# Fitting a nanobody to the helices of oligoendopeptidase F

A lone tryptophan stands out among the leucines, tyrosines and glutamates on a helical face of bacterial oligoendopeptidase F, the target of this series of nanobody variants. All structures and effects on binding described here come from computation, not experiment.

Target sequence: MENDIKKLDSFKGHLHTSSHTLLNCLLLEEELLMTLTKLYSYASLKESTDRTNPSIQANSSKISALWTKVHTALSFIHNEILIFGEGTIEKYLTEETKLEPFRKSLLEILQKRQHTLHPLQ

Starting nanobody: ELQLVESGGGLVQAGGSLTVSCAASGRTDSVYFYGWSRQAPGKERELVAVISRHGGIWYADTVKGRFTISRDNAKNTLYLQMNSLKPEDTAMYYCAAVVRGPGFIFYWGQGTQVTVSG

The two are predicted to dock like this:
């Protein structure tokens, strides 16, 4: 977990460099969020079945704090994608077929930029 | 609020197939992950499968190759198709979701019973 968080620092400011760089960062983001979801699901499932156990309660709070830390560390990804040049995402999707699973999410980020900038939103 | 309601559980013979469903309502547009967990009698809960909003999927080794998680975004419904069922798959199956809010919020359903005989 902590090594993966440190790997994020190497991507900061570099997502526009290539479709390969963007892909590797999105794969790392997905891996981190998936791992946290698995950890949090276990803690929360135990909490829902035994809410009187202080050890289970403490684990849920600790994992929730870790989730917030990781989500904050990931915030640069959304912000850097928002400043991509016009057509870059479409170009990257053509160049790197492994980005296809991320198409909807990438286009939603760009659509939110349009809604934020347009008074008709 | 997000609400999760499982259905489709029942009795099935070993080697058979069954699909369980989870209907989600409420804050479904904010869901990052959906998943299935299960709890057999006398056992700890086990996370079975997870699907991200980007279609990334994870399976526990105990079900890989036999179970398929999928999502219908239009219906806000999560599925777990279970093939080649074994008596060891007998458990209460729970749907889960992770939703973005002021913090991160985790939701669980009430569960649906799957019993594999034979």
């Amino acid at each position: 977990m902590e090594n993966d968080i440190k790997k994020l620092d190497s991507f900061k400011g570099h997502l526009h460099t290539s479709s390969h760089t963007l892909l590797n960062c999105l794969l790392l983001e997905e891996e981190l969020l998936m791992t946290l979801t698995k950890l949090y699901s276990y803690a929360s499932l135990k909490e829902s079945t035994d809410r009187t156990n202080p050890s289970i309660q403490a684990n849920s709070s600790k994992i929730s704090a870790l989730w917030t830390k990781v989500h904050t560390a990931l915030s640069f990804i959304h912000n850097e994608i928002l400043i991509f040049g016009e057509g870059t995402i479409e170009k990257y999707l053509t160049e790197e077929t492994k980005l296809e699973p991320f198409r909807k999410s990438l286009l939603e980020i760009l659509q939110k930029r349009q809604h934020t900038l347009h008074p008709l939103q | 609020e997000l609400q999760l309601v499982e259905s489709g559980g029942g009795l099935v013979q070993a080697g058979g197939s069954l699909t369980v469903s989870c209907a989600a309502s409420g804050r479904t547009d904010s869901v990052y992950f959906y998943g299935w967990s299960r709890q057999a009698p006398g056992k700890e809960r086990e996370l079975v499968a997870v699907i991200s909003r980007h279609g990334g999927i994870w399976y526990a080794d105990t079900v890989k190759g036999r179970f398929t998680i999928s999502r219908d975004n239009a219906k806000n419904t999560l599925y777990l198709q279970m093939n080649s069922l074994k008596p060891e798959d007998t458990a209460m199956y729970y749907c889960a979701a992770v939703v973005r809010g002021p913090g991160f919020i985790f939701y669980w359903g009430q569960g649906t019973q799957v019993t594999v005989s034979g």

Numbering runs sequentially along each chain, without an antibody scheme. Every mutation is made in the parent sequence, the best nanobody so far.

## CDR2 and CDR1

What does Ser52Tyr + His54Met do in CDR2? It is expected to reduce affinity sharply. In the parent, Ser52 hydrogen-bonds to target Glu30, while His54 rests against target Phe102 and hydrogen-bonds to target Ser105. The variant has no reliable pose, so crowding by tyrosine and the loss of histidine's polar ring are only possible explanations.

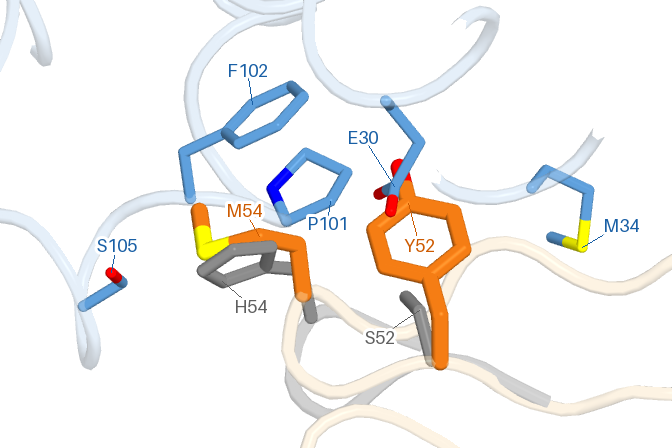
Ser52Tyr + His54Met laid onto the parent's pose near target Glu30, Phe102 and Ser105, with old side chains gray, new ones orange and target residues blue. Throughout, dashed lines are the polar contacts of just the one model drawn; only those that persist from model to model count as bonds in the text.

How does Tyr32Ser fare in CDR1? It is expected to enhance affinity and is carried forward. Tyrosine's hydrogen bond to target His71 disappears and serine finds no steady partner, but binder Phe106 gains contact with target Ser44. The smaller residue may let the nanobody settle differently.

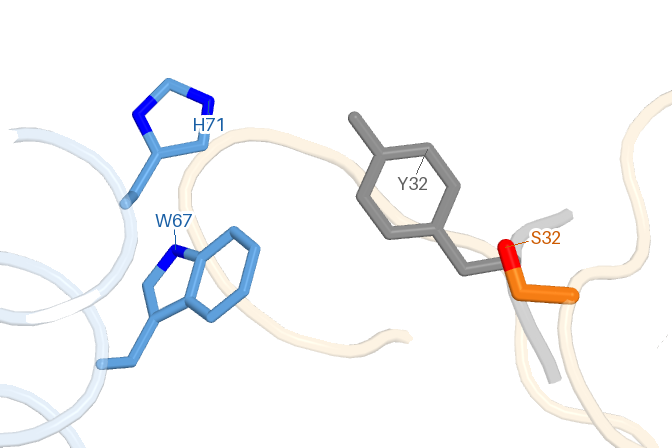
Tyr32Ser beside target Trp67 and His71.

## The CDR3 tip and the flanks of CDR2

What follows from Gly103Arg in CDR3? Predicted affinity rises, and this design becomes the parent sequence. Glycine grazes target Tyr40 and Trp67, and arginine only brushes the tryptophan. However, the binder's Gly101 backbone now hydrogen-bonds to that tryptophan, and Phe106 trades target Ser44 for Thr37. Replacing a flexible glycine may favor a loop shape that fits better.

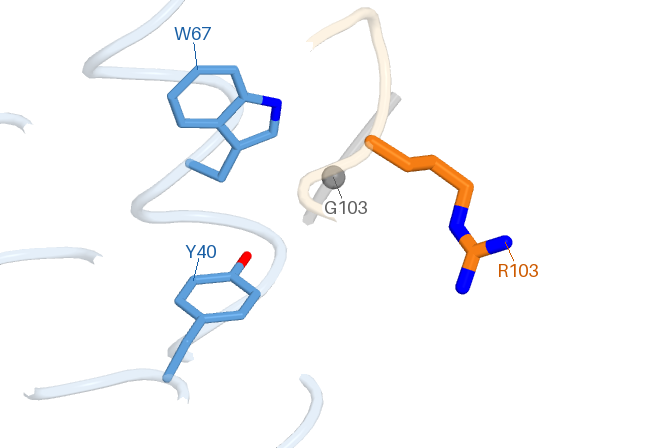
Gly103Arg near target Tyr40 and Trp67.

Does Arg53Ile matter in CDR2? Affinity is expected to stay about level, so the parent is kept. Arginine's salt bridge with target Glu108 gives way to a faint contact with target Ser105. Salt bridges exposed to water often contribute little, which may be the case here.

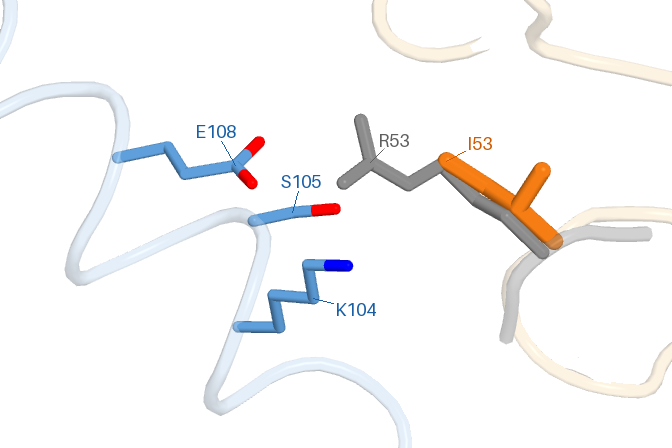
Arg53Ile near target Lys104, Ser105 and Glu108.

And Ile57Pro, further along CDR2? This mutation is expected to reduce affinity. Isoleucine only skims target Met34 and proline makes no lasting contact, so the contacts explain little. Proline may strain the backbone beside binder Trp58, which lies against target Met34 and Lys38.

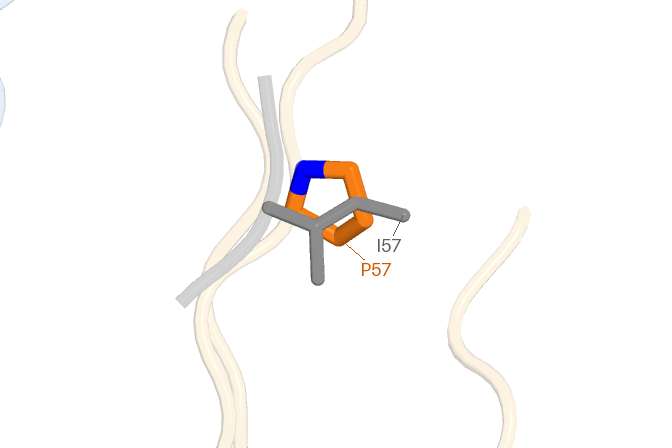
Ile57Pro, with no target residue close enough to draw.

## Around target Glu30 and Trp67

What happens with Ser32Tyr + Arg100Pro? The pair is expected to enhance affinity and enters the parent sequence. Where serine had no steady contact, the returning tyrosine hydrogen-bonds to target Glu30 and leans on it and target Leu33. Position 100 gives up a salt bridge with target Glu29 and contact with target Leu33, but stays against target Trp67. Binder His54 also loses some packing against target Glu30. Proline may stiffen CDR3 and leave room for tyrosine, though neither mutation can be credited alone.

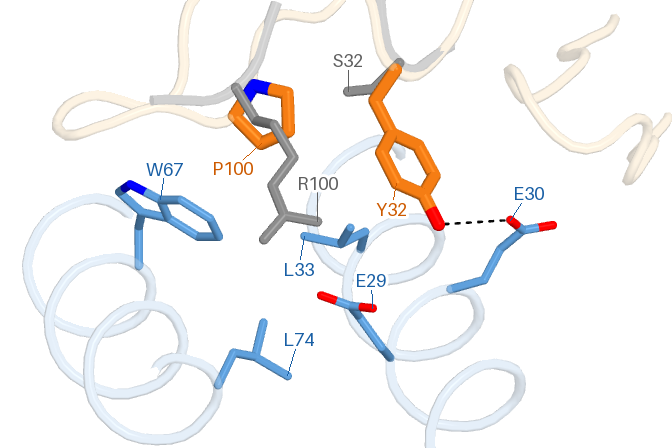
Ser32Tyr + Arg100Pro among target Glu29, Glu30, Leu33 and Trp67.

How does the interface take His54Arg? A large drop in affinity is predicted. Histidine hydrogen-bonds to target Glu30 and Ser105 while nestling against target Pro101 and Phe102. Arginine keeps the latter two, reaches target Leu27 and forms a salt bridge with the glutamate, but loses the serine. A compact ring linking two polar partners seems to suit this spot better than a long, charged chain.

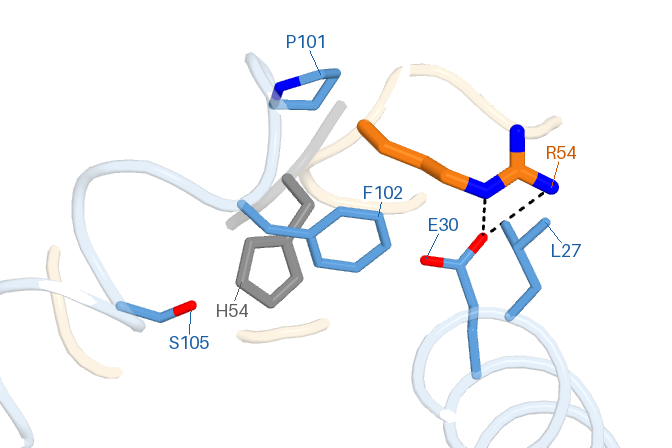
His54Arg among target Leu27, Glu30, Pro101, Phe102 and Ser105.

What about Pro102Ser in CDR3? Expected affinity hardly moves, and proline stays. Both residues hydrogen-bond to target Trp67 through the backbone, which probably makes the side chain secondary.

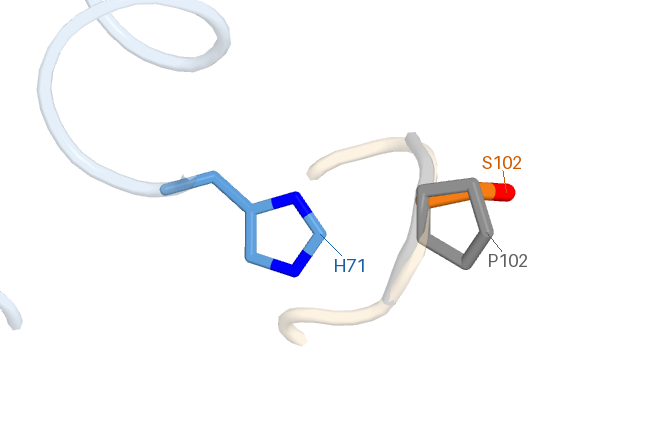
Pro102Ser near target His71.

Where does Tyr32Lys lead? It is expected to reduce affinity. Lysine keeps none of tyrosine's contacts with target Glu30 and Leu33, although binder His54 regains packing against that glutamate. Since serine outranked tyrosine earlier, the ring's value seems to depend on whether the surrounding loops let it reach this patch.

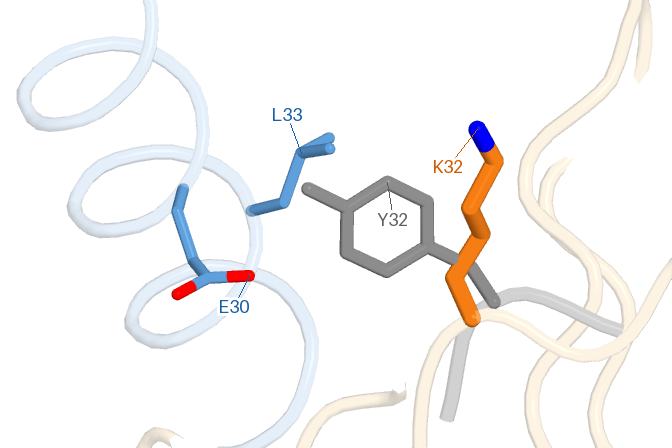
Tyr32Lys beside target Glu30 and Leu33.

Does Pro102Leu + Arg103Tyr change the picture? No appreciable change in affinity is predicted, and the parent stands. The backbone bond from position 102 to target Trp67 persists, position 103 still only grazes that ring, and binder Phe33 gains contact with target Thr37. Neither new side chain appears to find much to grip.

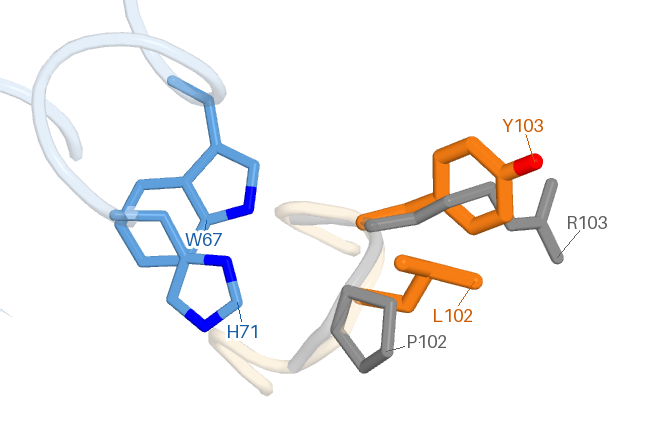
Pro102Leu + Arg103Tyr near target Trp67 and His71.

## Along the helix bearing target Thr37

What comes of Val50Ile + Arg103Glu? The design is expected to bind about as well as the parent and is not adopted. Valine's contact with target Met34 is replaced by light touches on target Thr37 and Lys38. Glutamate skims target Trp67 as arginine does, suggesting that charge at position 103 matters little.

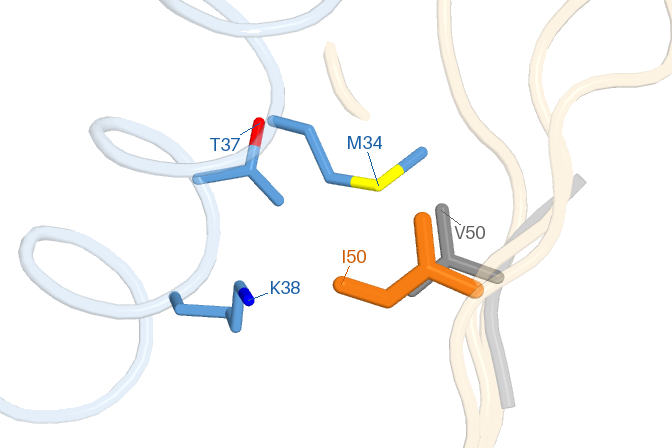
Val50Ile near target Met34, Thr37 and Lys38.

How does Val98Ile play out at the base of CDR3? Predicted affinity is essentially unchanged, so valine remains. The extra carbon turns a glancing touch on target Thr37 into real packing, apparently without a net benefit.

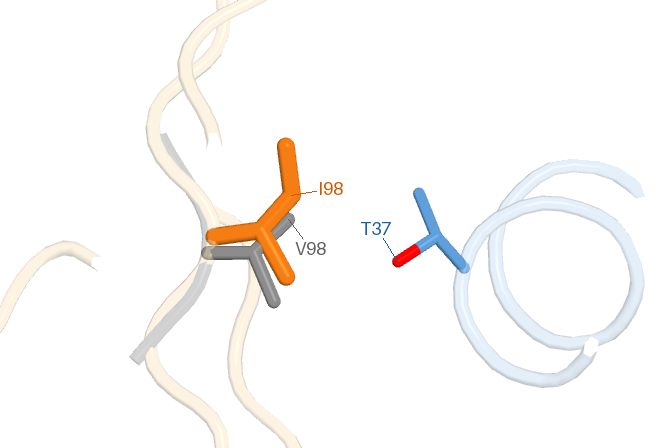
Val98Ile beside target Thr37.

What is the effect of Phe104Leu? Affinity is expected to hold steady, and the parent is retained. Leucine still meets target Leu36, Tyr40 and Trp67, while binder Phe33 takes up the lost contact with target Thr37. Binder Arg53 and the Gly101 backbone gain hydrogen bonds to target Ser105 and His71, respectively. Hydrophobic bulk may matter more here than aromaticity.

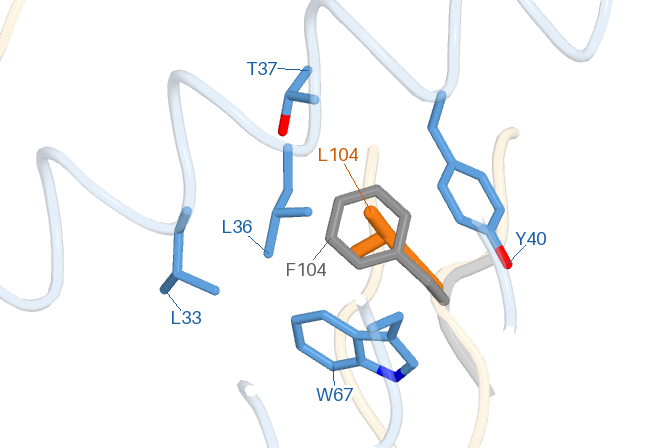
Phe104Leu among target Leu36, Thr37, Tyr40 and Trp67.

And Val98Leu + Arg103Tyr? Together they are expected to reduce affinity. The faint contacts with target Thr37 and Trp67 are unchanged and do not explain why. Tyr103 was tolerated in another pairing, hinting that position 98 prefers the beta-branched shape of valine or isoleucine, but leucine is not tested alone.

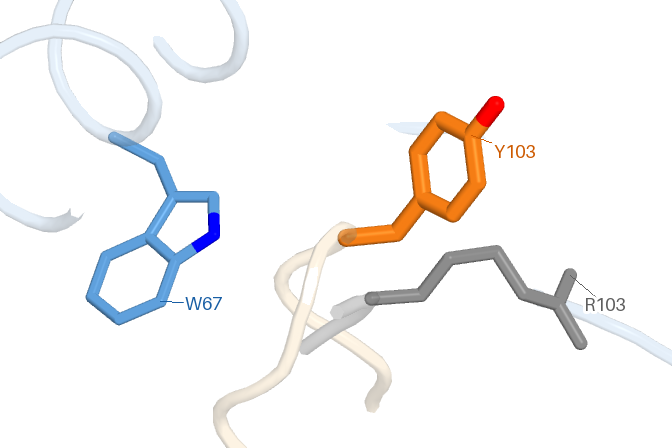
Arg103Tyr near target Trp67.

What does Phe33Tyr + Phe106His bring? Modelled affinity falls steeply. Tyr33 keeps target Leu33 and Met34 and adds target Thr37, which position 106 loses. His106 stays against target Tyr40 and Ser41, hydrogen-bonding to the serine. The pose shifts: binder Leu47 and Val98 gain packing with target Tyr42 and Thr37, and the Phe104 backbone bonds to target Tyr40, but binder Tyr32 loses target Glu30 and Leu33. More polar rings may sit poorly on this largely nonpolar stretch, though either mutation could be responsible.

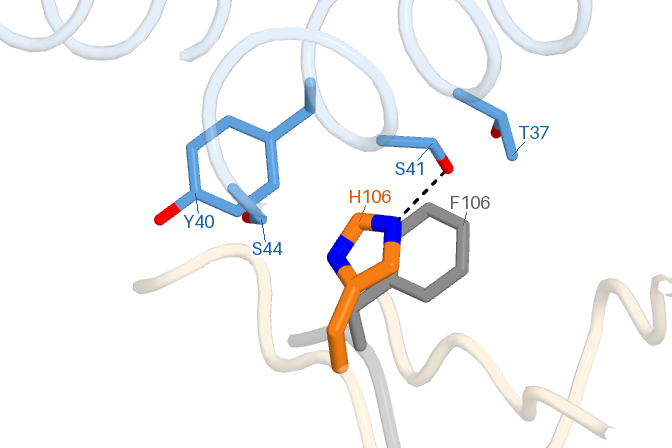
Phe106His among target Thr37, Tyr40, Ser41 and Ser44.

## CDR2 beside target Ser105

How does Arg53Tyr + His54Asn compare with the parent? It is expected to reduce affinity. Where arginine merely brushes target Ser105 and Glu108, tyrosine rests on that serine and hydrogen-bonds to it. Asparagine retains the bond to target Glu30 and contact with target Phe102, but loses target Pro101 and Ser105. Because position 53 tolerated isoleucine earlier, losing histidine is the likelier cause.

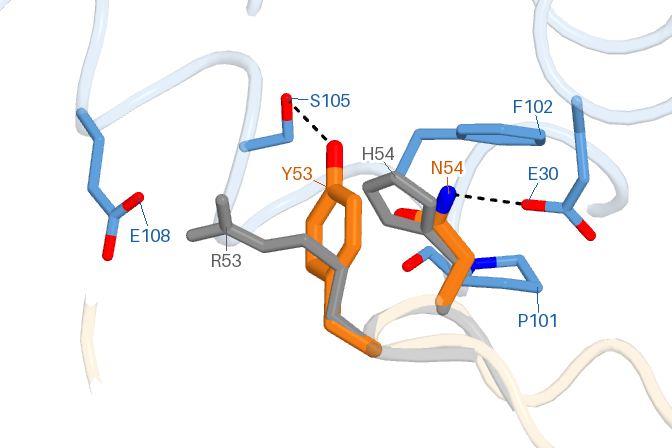
Arg53Tyr + His54Asn among target Glu30, Pro101, Phe102, Ser105 and Glu108.

## The whole interface

The best design carries Arg100Pro + Gly103Arg, with Tyr32 back in place. It has a confidently modelled interface and is expected to bind far more strongly than the start.

Its sequence: ELQLVESGGGLVQAGGSLTVSCAASGRTDSVYFYGWSRQAPGKERELVAVISRHGGIWYADTVKGRFTISRDNAKNTLYLQMNSLKPEDTAMYYCAAVVPGPRFIFYWGQGTQVTVSG

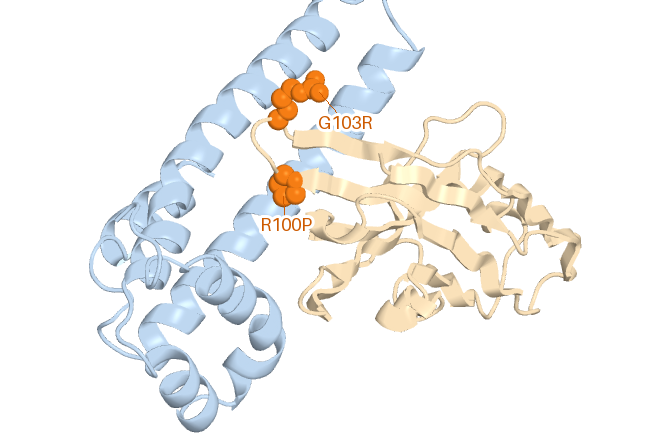
The final complex, with the target pale blue, the binder pale orange and side chains that differ from the start as orange spheres.

The predictions favor a hydrophobic center, with binder Phe33, Val50 and Trp58 around target Met34, Phe106 over target Thr37, Tyr40 and Ser41, and phenylalanine or leucine at 104 beside target Trp67. The framework extends the interface through Leu47, Arg45 and a salt bridge from Glu44 to target Lys46. Around target Glu30, they favor hydrogen bonds from Ser52, from His54, which also reaches target Ser105, and from Tyr32 when Pro100 accompanies it.

In CDR3, the favored designs offer backbone hydrogen bonds to target Trp67 and accept varied side chains at 102 and 103, with arginine preferred to glycine at 103. The predictions argue against replacing His54, placing lysine at 32 or proline at 57, pairing Leu98 with Tyr103, and making both Phe33 and Phe106 more polar.